The target is an actinomycete protein containing an Activator of Hsp90 ATPase homologue 1/2-like C-terminal domain. The site combines helical surfaces with neighboring loops and strands, and presents both nonpolar and acidic side chains.

Target sequence: MTKLTGRLDDDRRTLVLTRQFDVPAEQLWTDFTDPDRLERWFGAWTGDPASGQVMLTMNAEAESVPAVPCRILHCDRPRRLSVTVTDSFGTWQLAIGFDEDEGSTRLTLRHEEVDLQTVPEVGPGWEWYLDRLTAAVAGEAPPTLEDFVDTYAPMGQDYAVMISGS

The starting design is a helical minibinder of 75 residues: KEKEEVLKEGREMLEKRAKNLSEEQKKQIEELFEKMKKAKSIEEAIEILKEMLKKGLITVQVFALLYSNIKENLN

A model of the two together, with the target as the first chain:
């Protein structure tokens, strides 16, 4: 049974997750870029975006985590945001699209330059984070880290099946 | 597969992917990995992985990697 919102792009090098929100793109952009809003579902950040880099603390995963560099590659408010995030275990190349139609917005998260073997490792985390975003937008309690362990980590198997079939 | 062999494979995968661990982080991970070797069950080993995650020693990506390895290689 597949509950995934992620798929492998045709180039087989990009994991793409898509979600629909009944809010304008500008509001969802703020959920990604305002420090207080981002902290509700993903993590805190500090620094000056105009410098091209901010420091991100992904404290949804743990209360005390090191700050990691987040480089801003492209910022076209409120439509496109591209960043890299480098932590102790690797670097993520991310491109986020916000496509509004009649007051609703399709969010597309692209995790680029991914190896196929890596997809089952990163997919569950993105499913969890995007469900946390969905809850934050709805004003609901986001899925917890215990939920990640019990519900999302097992989705790695579903991702492994998905990449074998693609 | 034996629990010890699965844990060894998981540790090797973690080391292959870890790039920026501090010496303190490495020490903490080593201590918890030794606890996993002494765990009485796969469920206890997963609880130790959860401890690593809650302490910020591993990310959700690394947790998913290690979790899948443990689940797929034990009956």
């Amino acid at each position: 049974m597949t509950k995934l919102t992620g798929r492998l792009d045709d180039d087989r090098r990009t994991l793409v997750l898509t979600r629909q929100f009944d809010v304008p793109a500008e509001q969802l952009w703020t959920d990604f870029t305002d420090p207080d809003r981002l902290e509700r579902w993903f993590g805190a950040w500090t620094g000056d975006p105009a410098s091209g880099q901010v420091m991100l603390t992904m404290n949804a995963e743990a209360e005390s985590v090191p700050a990691v560099p987040c480089r801003i590659l492209h910022c076209d408010r409120p439509r496109r945001l591209s960043v890299t995030v480098t932590d102790s275990f690797g670097t993520w190349q991310l491109a986020i699209g916000f496509d509004e139609d009649e007051g609703s917005t399709r969010l597309t998260l692209r995790h680029e330059e991914v190896d196929l073997q890596t997809v089952p490792e990163v997919g569950p985390g993105w499913e969890w984070y995007l469900d946390r975003l969905t809850a934050a937008v709805a004003g609901e309690a986001p899925p917890t880290l215990e939920d990640f362990v019990d519900t999302y980590a097992p989705m790695g198997q579903d991702y492994a099946v998905m990449i074998s079939g693609s | 597969k034996e629990k010890e062999e699965v844990l060894k494979e998981g540790r090797e995968m973690l080391e292959k992917r870890a790039k920026n661990l501090s010496e303190e982080q490495k020490k903490q991970i080593e201590e918890l990995f030794e606890k996993m070797k002494k765990a009485k069950s796969i469920e206890e080993a997963i609880e130790i992985l959860k401890e690593m995650l809650k302490k910020g020693l591993i990310t959700v990506q690394v947790f998913a990697l290690l979790y899948s390895n443990i689940k797929e290689n034990l009956n």

All structures and effects on binding described here are computed by a model, and none is measured.

At the start, binder helix 4 lies across target W92, E121, W128 and F148 and reaches A153 and P154. Binder helix 3 meets target L145, E146 and V149, while the loop after helix 1 runs beside target S88 and F89. Each round edits the parent, meaning the best design so far.

In round 1, T59M/A64Y is predicted to diminish binding greatly. Binder loop residue T59 rests against target F89, which M59 only grazes. On helix 4, Y64 keeps the alanine's contact with target E121 and adds F148 and A153, but other binder residues lose contacts with target F89, V122 and P154. The larger side chains may displace their neighbors, although neither edit can be blamed individually. Both are dropped.

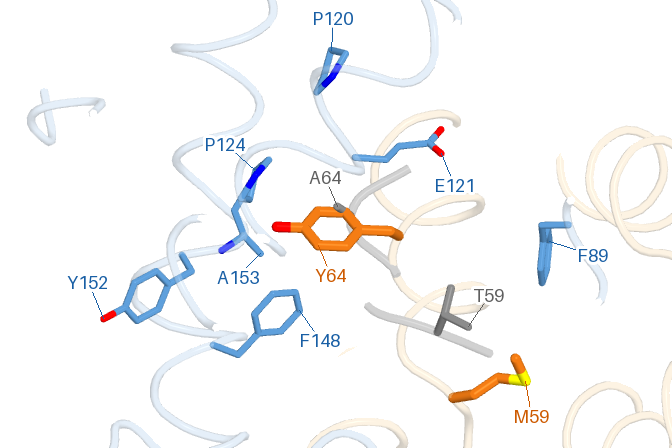
T59M/A64Y near target F89, E121, F148 and A153, with old side chains in gray, new ones in orange and target residues in blue. Each close-up shows one of several predicted models, with close polar atoms joined by dashes; the text goes by what most predictions agree on, which may be fewer bonds.

Round 2 introduces R17K/K50F, which ranks higher than the starting design. On helix 1, K17 preserves the arginine's salt bridge to target E121. On helix 3, F50 gives up the lysine's salt bridge to target E146 and lies against L145 and E146 as well as V149. Elsewhere, binder Q61 gains a hydrogen bond to target E121 and binder K19 gains contact with S88, while binder L14 and L21 leave F89. Better nonpolar coverage at position 50 is a plausible cause, but the edits are not separated. This design becomes the parent.

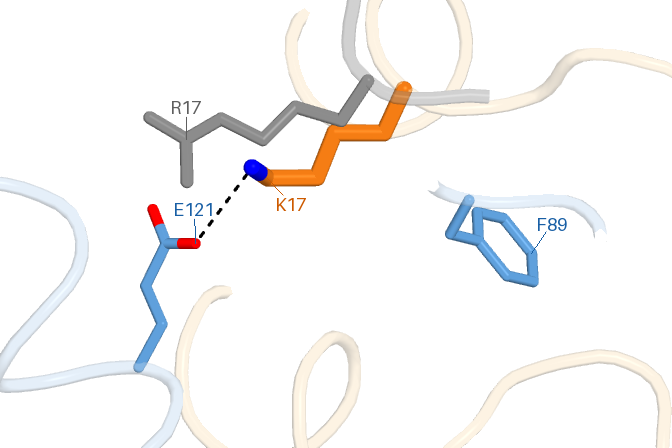
R17K with target F89 and E121.

Y67F, in round 3, leaves the ranking essentially unchanged. Either ring on helix 4 sits against target A153 and P154, suggesting that the hydroxyl contributes little. The parent keeps Y67.

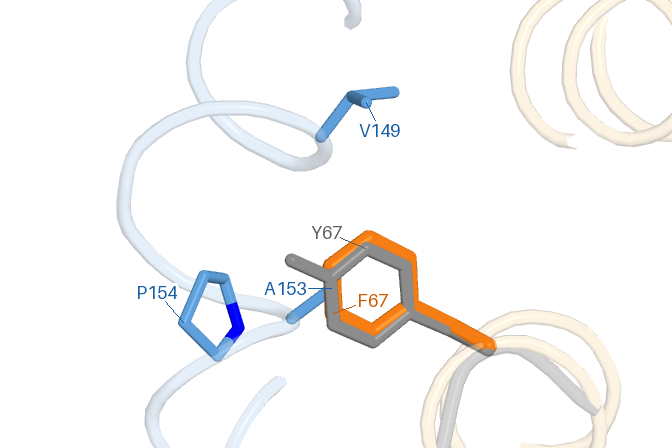
Y67F beside target V149, A153 and P154.

In round 4, A18N is computed to be unfavorable. The loop alanine nestles against target F89, whereas asparagine merely brushes S88. Binder K19 loses its backbone hydrogen bond and packing with S88, and binder Q61 loses its hydrogen bond to target W92. A small nonpolar residue probably lets this loop approach closely enough for the backbones to pair. A18 stays.

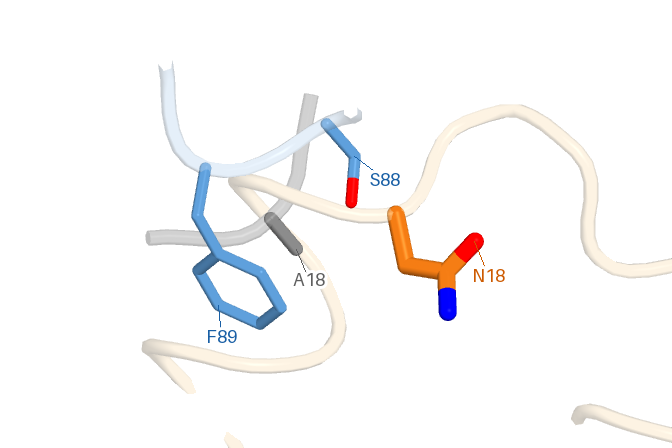
A18N next to target S88 and F89.

With F50R in round 5, the design is predicted to bind more weakly. Arginine forms salt bridges to target E146 and D150 and still touches V149, but it gives up L145, and binder K19 no longer rests against target S88. Covering the nonpolar patch appears to be worth more than pairing with the nearby acids, perhaps because water competes for surface charges. F50 is retained.

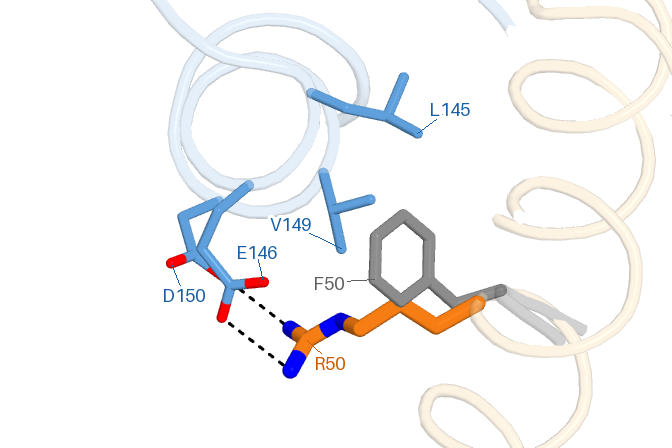
F50R with target L145, E146, V149 and D150.

Round 6 tests G56Q, which ranks far lower than the parent. The glycine, in the loop between helices 3 and 4, only skims target A62, S64 and V65. Glutamine makes fuller contact with target A62 and S64, and binder L14 regains target F89, so the contacts do not explain the loss. One possibility is that the turn needs a backbone geometry that glycine adopts most easily. The edit is discarded.

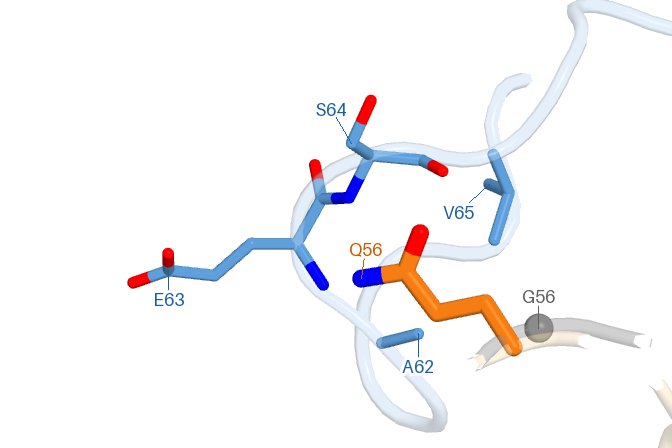
G56Q opposite target A62, E63, S64 and V65.

L65S, in round 7, is predicted to diminish binding. On helix 4, leucine lies against target E121, and serine keeps that contact while adding a hydrogen bond to it. The new bond may not repay the cost of stripping water from polar groups, and serine also offers less nonpolar surface and supports a helix less well. The parent keeps L65.

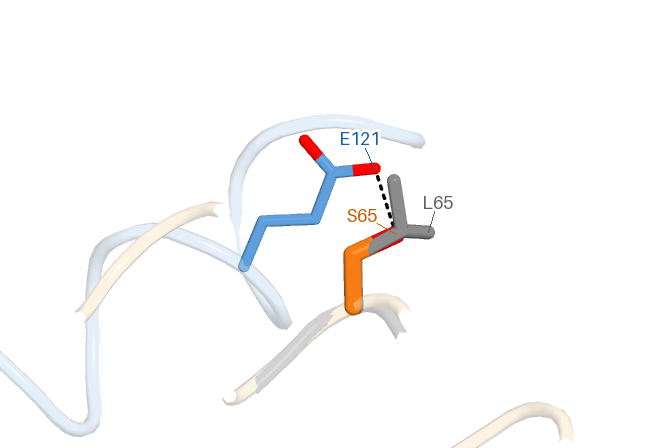
L65S beside target E121.

In round 8, L53S ranks far worse. The helix 3 leucine contacts target L145, but the serine variant cannot be placed reliably on the target, so its contacts are unknown. Removing a hydrophobic side chain may undermine the interface, the binder's fold or both. L53 stays.

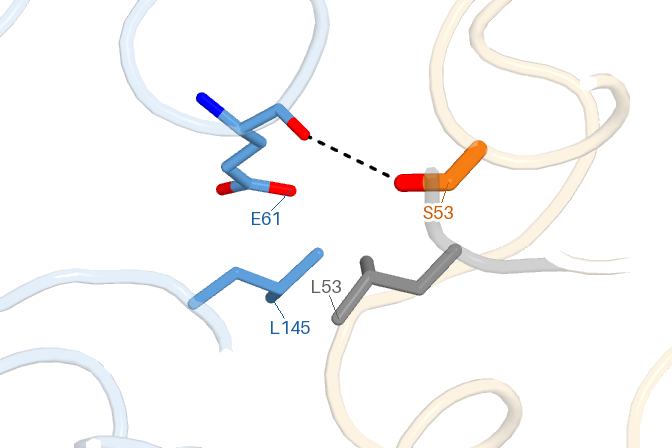
L53S with target E61 and L145.

Round 9 makes the edit V62F, computed to be strongly unfavorable. Both side chains reach target F89 from helix 4. With phenylalanine, however, binder A18 loses target F89, binder K19 loses its packing against S88, and binder Q61 loses its hydrogen bond to W92. The ring seems too large for the space shared around F89, and the edit is not kept.

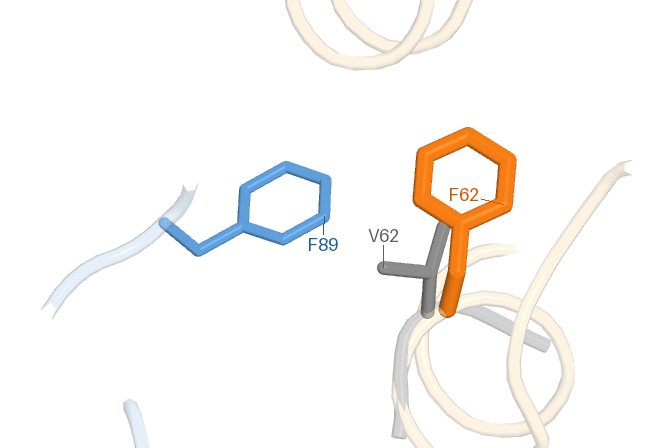
V62F against target F89.

The L53H variant of round 10 is predicted to bind much more weakly. As with serine, the model finds no dependable arrangement of the complex to compare with leucine's contact on target L145. Histidine is much nearer to leucine in size, which suggests that the position needs hydrophobic character or leucine's shape as well as bulk. The parent is unchanged.

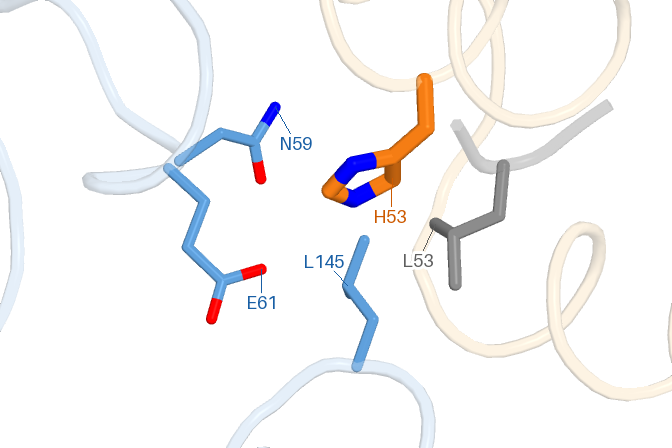
L53H near target N59, E61 and L145.

In round 11, K17R/F50W ranks far lower. Binder R17 keeps the salt bridge to target E121 and also leans against it, while W50 touches target L145, E146 and V149 just as F50 does. The visible loss is at binder K19, whose backbone hydrogen bond and packing with target S88 disappear. The larger indole may shift the binder, but its effect cannot be separated from that of the arginine. Neither edit is carried forward.

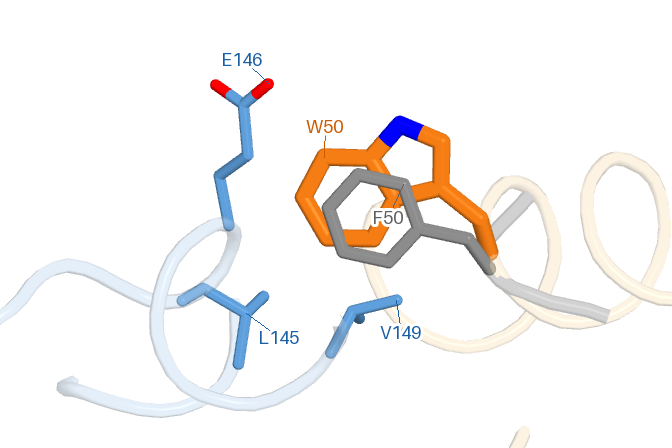
F50W with target L145, E146 and V149.

Round 12 brings T59N, which is predicted to boost binding. In the loop just before helix 4, threonine's contact with target F89 gives way to a hydrogen bond from asparagine to target D87, on a strand. The amide probably has the reach and geometry to donate to this carboxylate, a bond that the methionine of round 1 cannot offer. The new parent carries R17K/K50F/T59N.

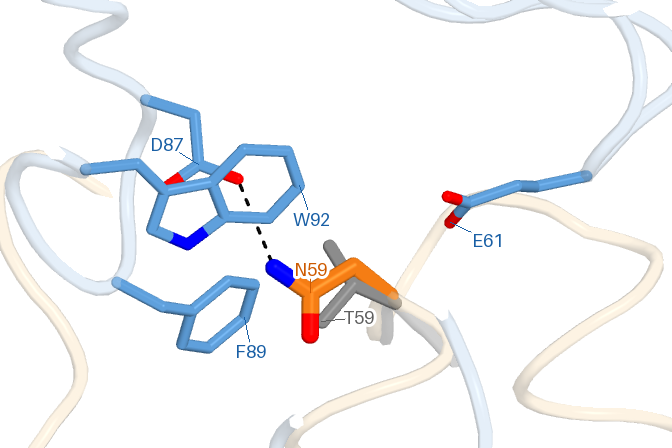
T59N among target E61, D87, F89 and W92.

K17R/N59T, in round 13, ranks worse than this parent. Binder position 17 bridges to target E121 with either residue, while T59 returns to target F89 and forfeits the hydrogen bond to D87. Given round 12, the reversal at position 59 could account for the decline by itself, leaving any preference between lysine and arginine unresolved. K17 and N59 remain in the binder.

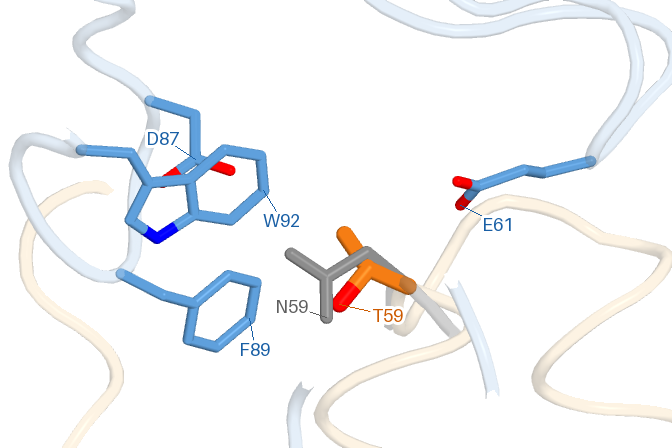
N59T among target E61, D87, F89 and W92.

In round 14, Y67I is computed to be highly unfavorable. Tyrosine covers target A153 and P154, whereas isoleucine scarcely reaches V149 and A153. Along helix 4, binder Q61 loses its hydrogen bond to target W92, and binder F63 and A64 lose target A153 and P124, respectively. New contacts from binder K19 and N20 to target F89 and S88 do not compensate. Since phenylalanine is tolerated here, an aromatic ring likely helps seat the helix. Y67 is retained.

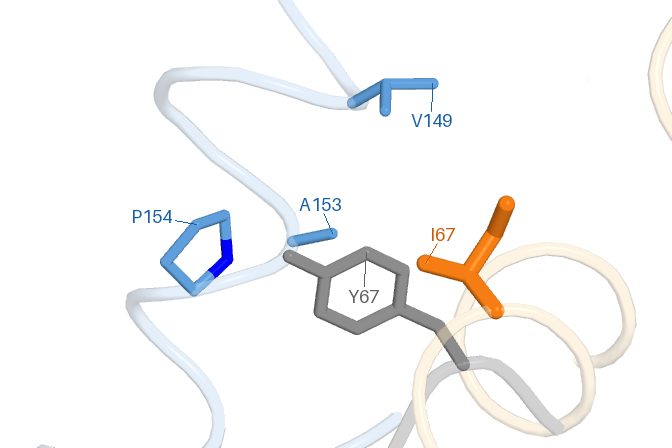
Y67I beside target V149, A153 and P154.

Round 15 combines V62I/S68L, and the design ranks about level with the parent. Binder I62 meets target F89 as valine does. Farther along helix 4, L68 settles against target G156 and Q157, where serine only grazes G156. Both edits may be neutral, or their effects may cancel, and neither is adopted.

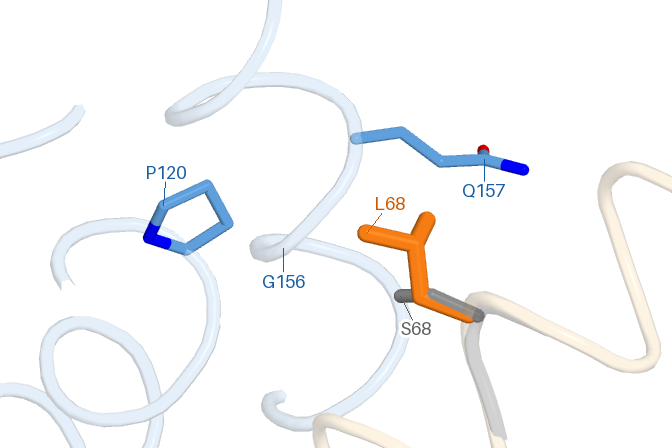
S68L near target P120, G156 and Q157.

The best design overall is that of round 12, carrying R17K/K50F/T59N. It ranks far higher than the starting design, and its interface is predicted with confidence.

Final sequence: KEKEEVLKEGREMLEKKAKNLSEEQKKQIEELFEKMKKAKSIEEAIEILFEMLKKGLINVQVFALLYSNIKENLN

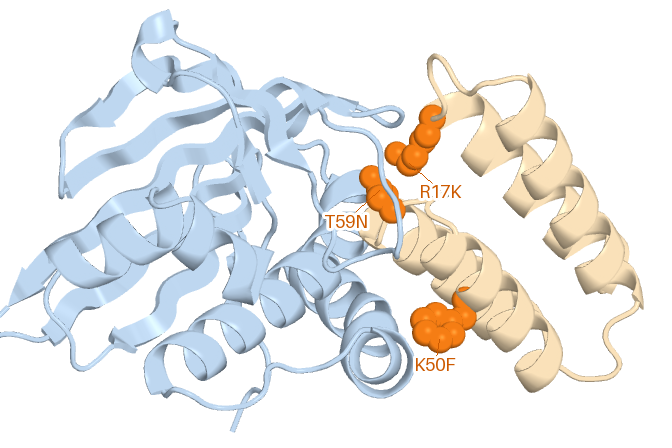
The final complex, with the target in pale blue, the binder in pale orange and the side chains changed by R17K/K50F/T59N as orange spheres.

Against this target, the predictions favor a binder whose helix 4 carries the center of the interface. Binder V60 contacts target E61, W128 and F148, binder Q61 hydrogen bonds to target W92 and E121, and binder F63 covers target F148, V149 and A153, although no round varies these positions. On the same helix, the favored residues are a modest aliphatic side chain at 62 against target F89, leucine over serine at 65, and an aromatic ring at 67 over target A153 and P154. On helix 3, binder F50 and L53 supply nonpolar cover for target L145. The preferred polar contacts join binder N59 to target D87, a basic residue at 17 to target E121, and the backbone of binder K19 to target S88, apparently helped by a small A18.

The predictions disfavor polar replacements at binder positions 18, 50, 53 and 65, glutamine in place of G56, a ring at 62 and isoleucine at 67. M59, Y64 and W50 in the binder are also suspect, though each appears only alongside another edit. An added salt bridge, hydrogen bond or larger side chain does not by itself improve predicted binding, and edits that disturb the hydrogen bonds to target S88 or W92 consistently rank lower.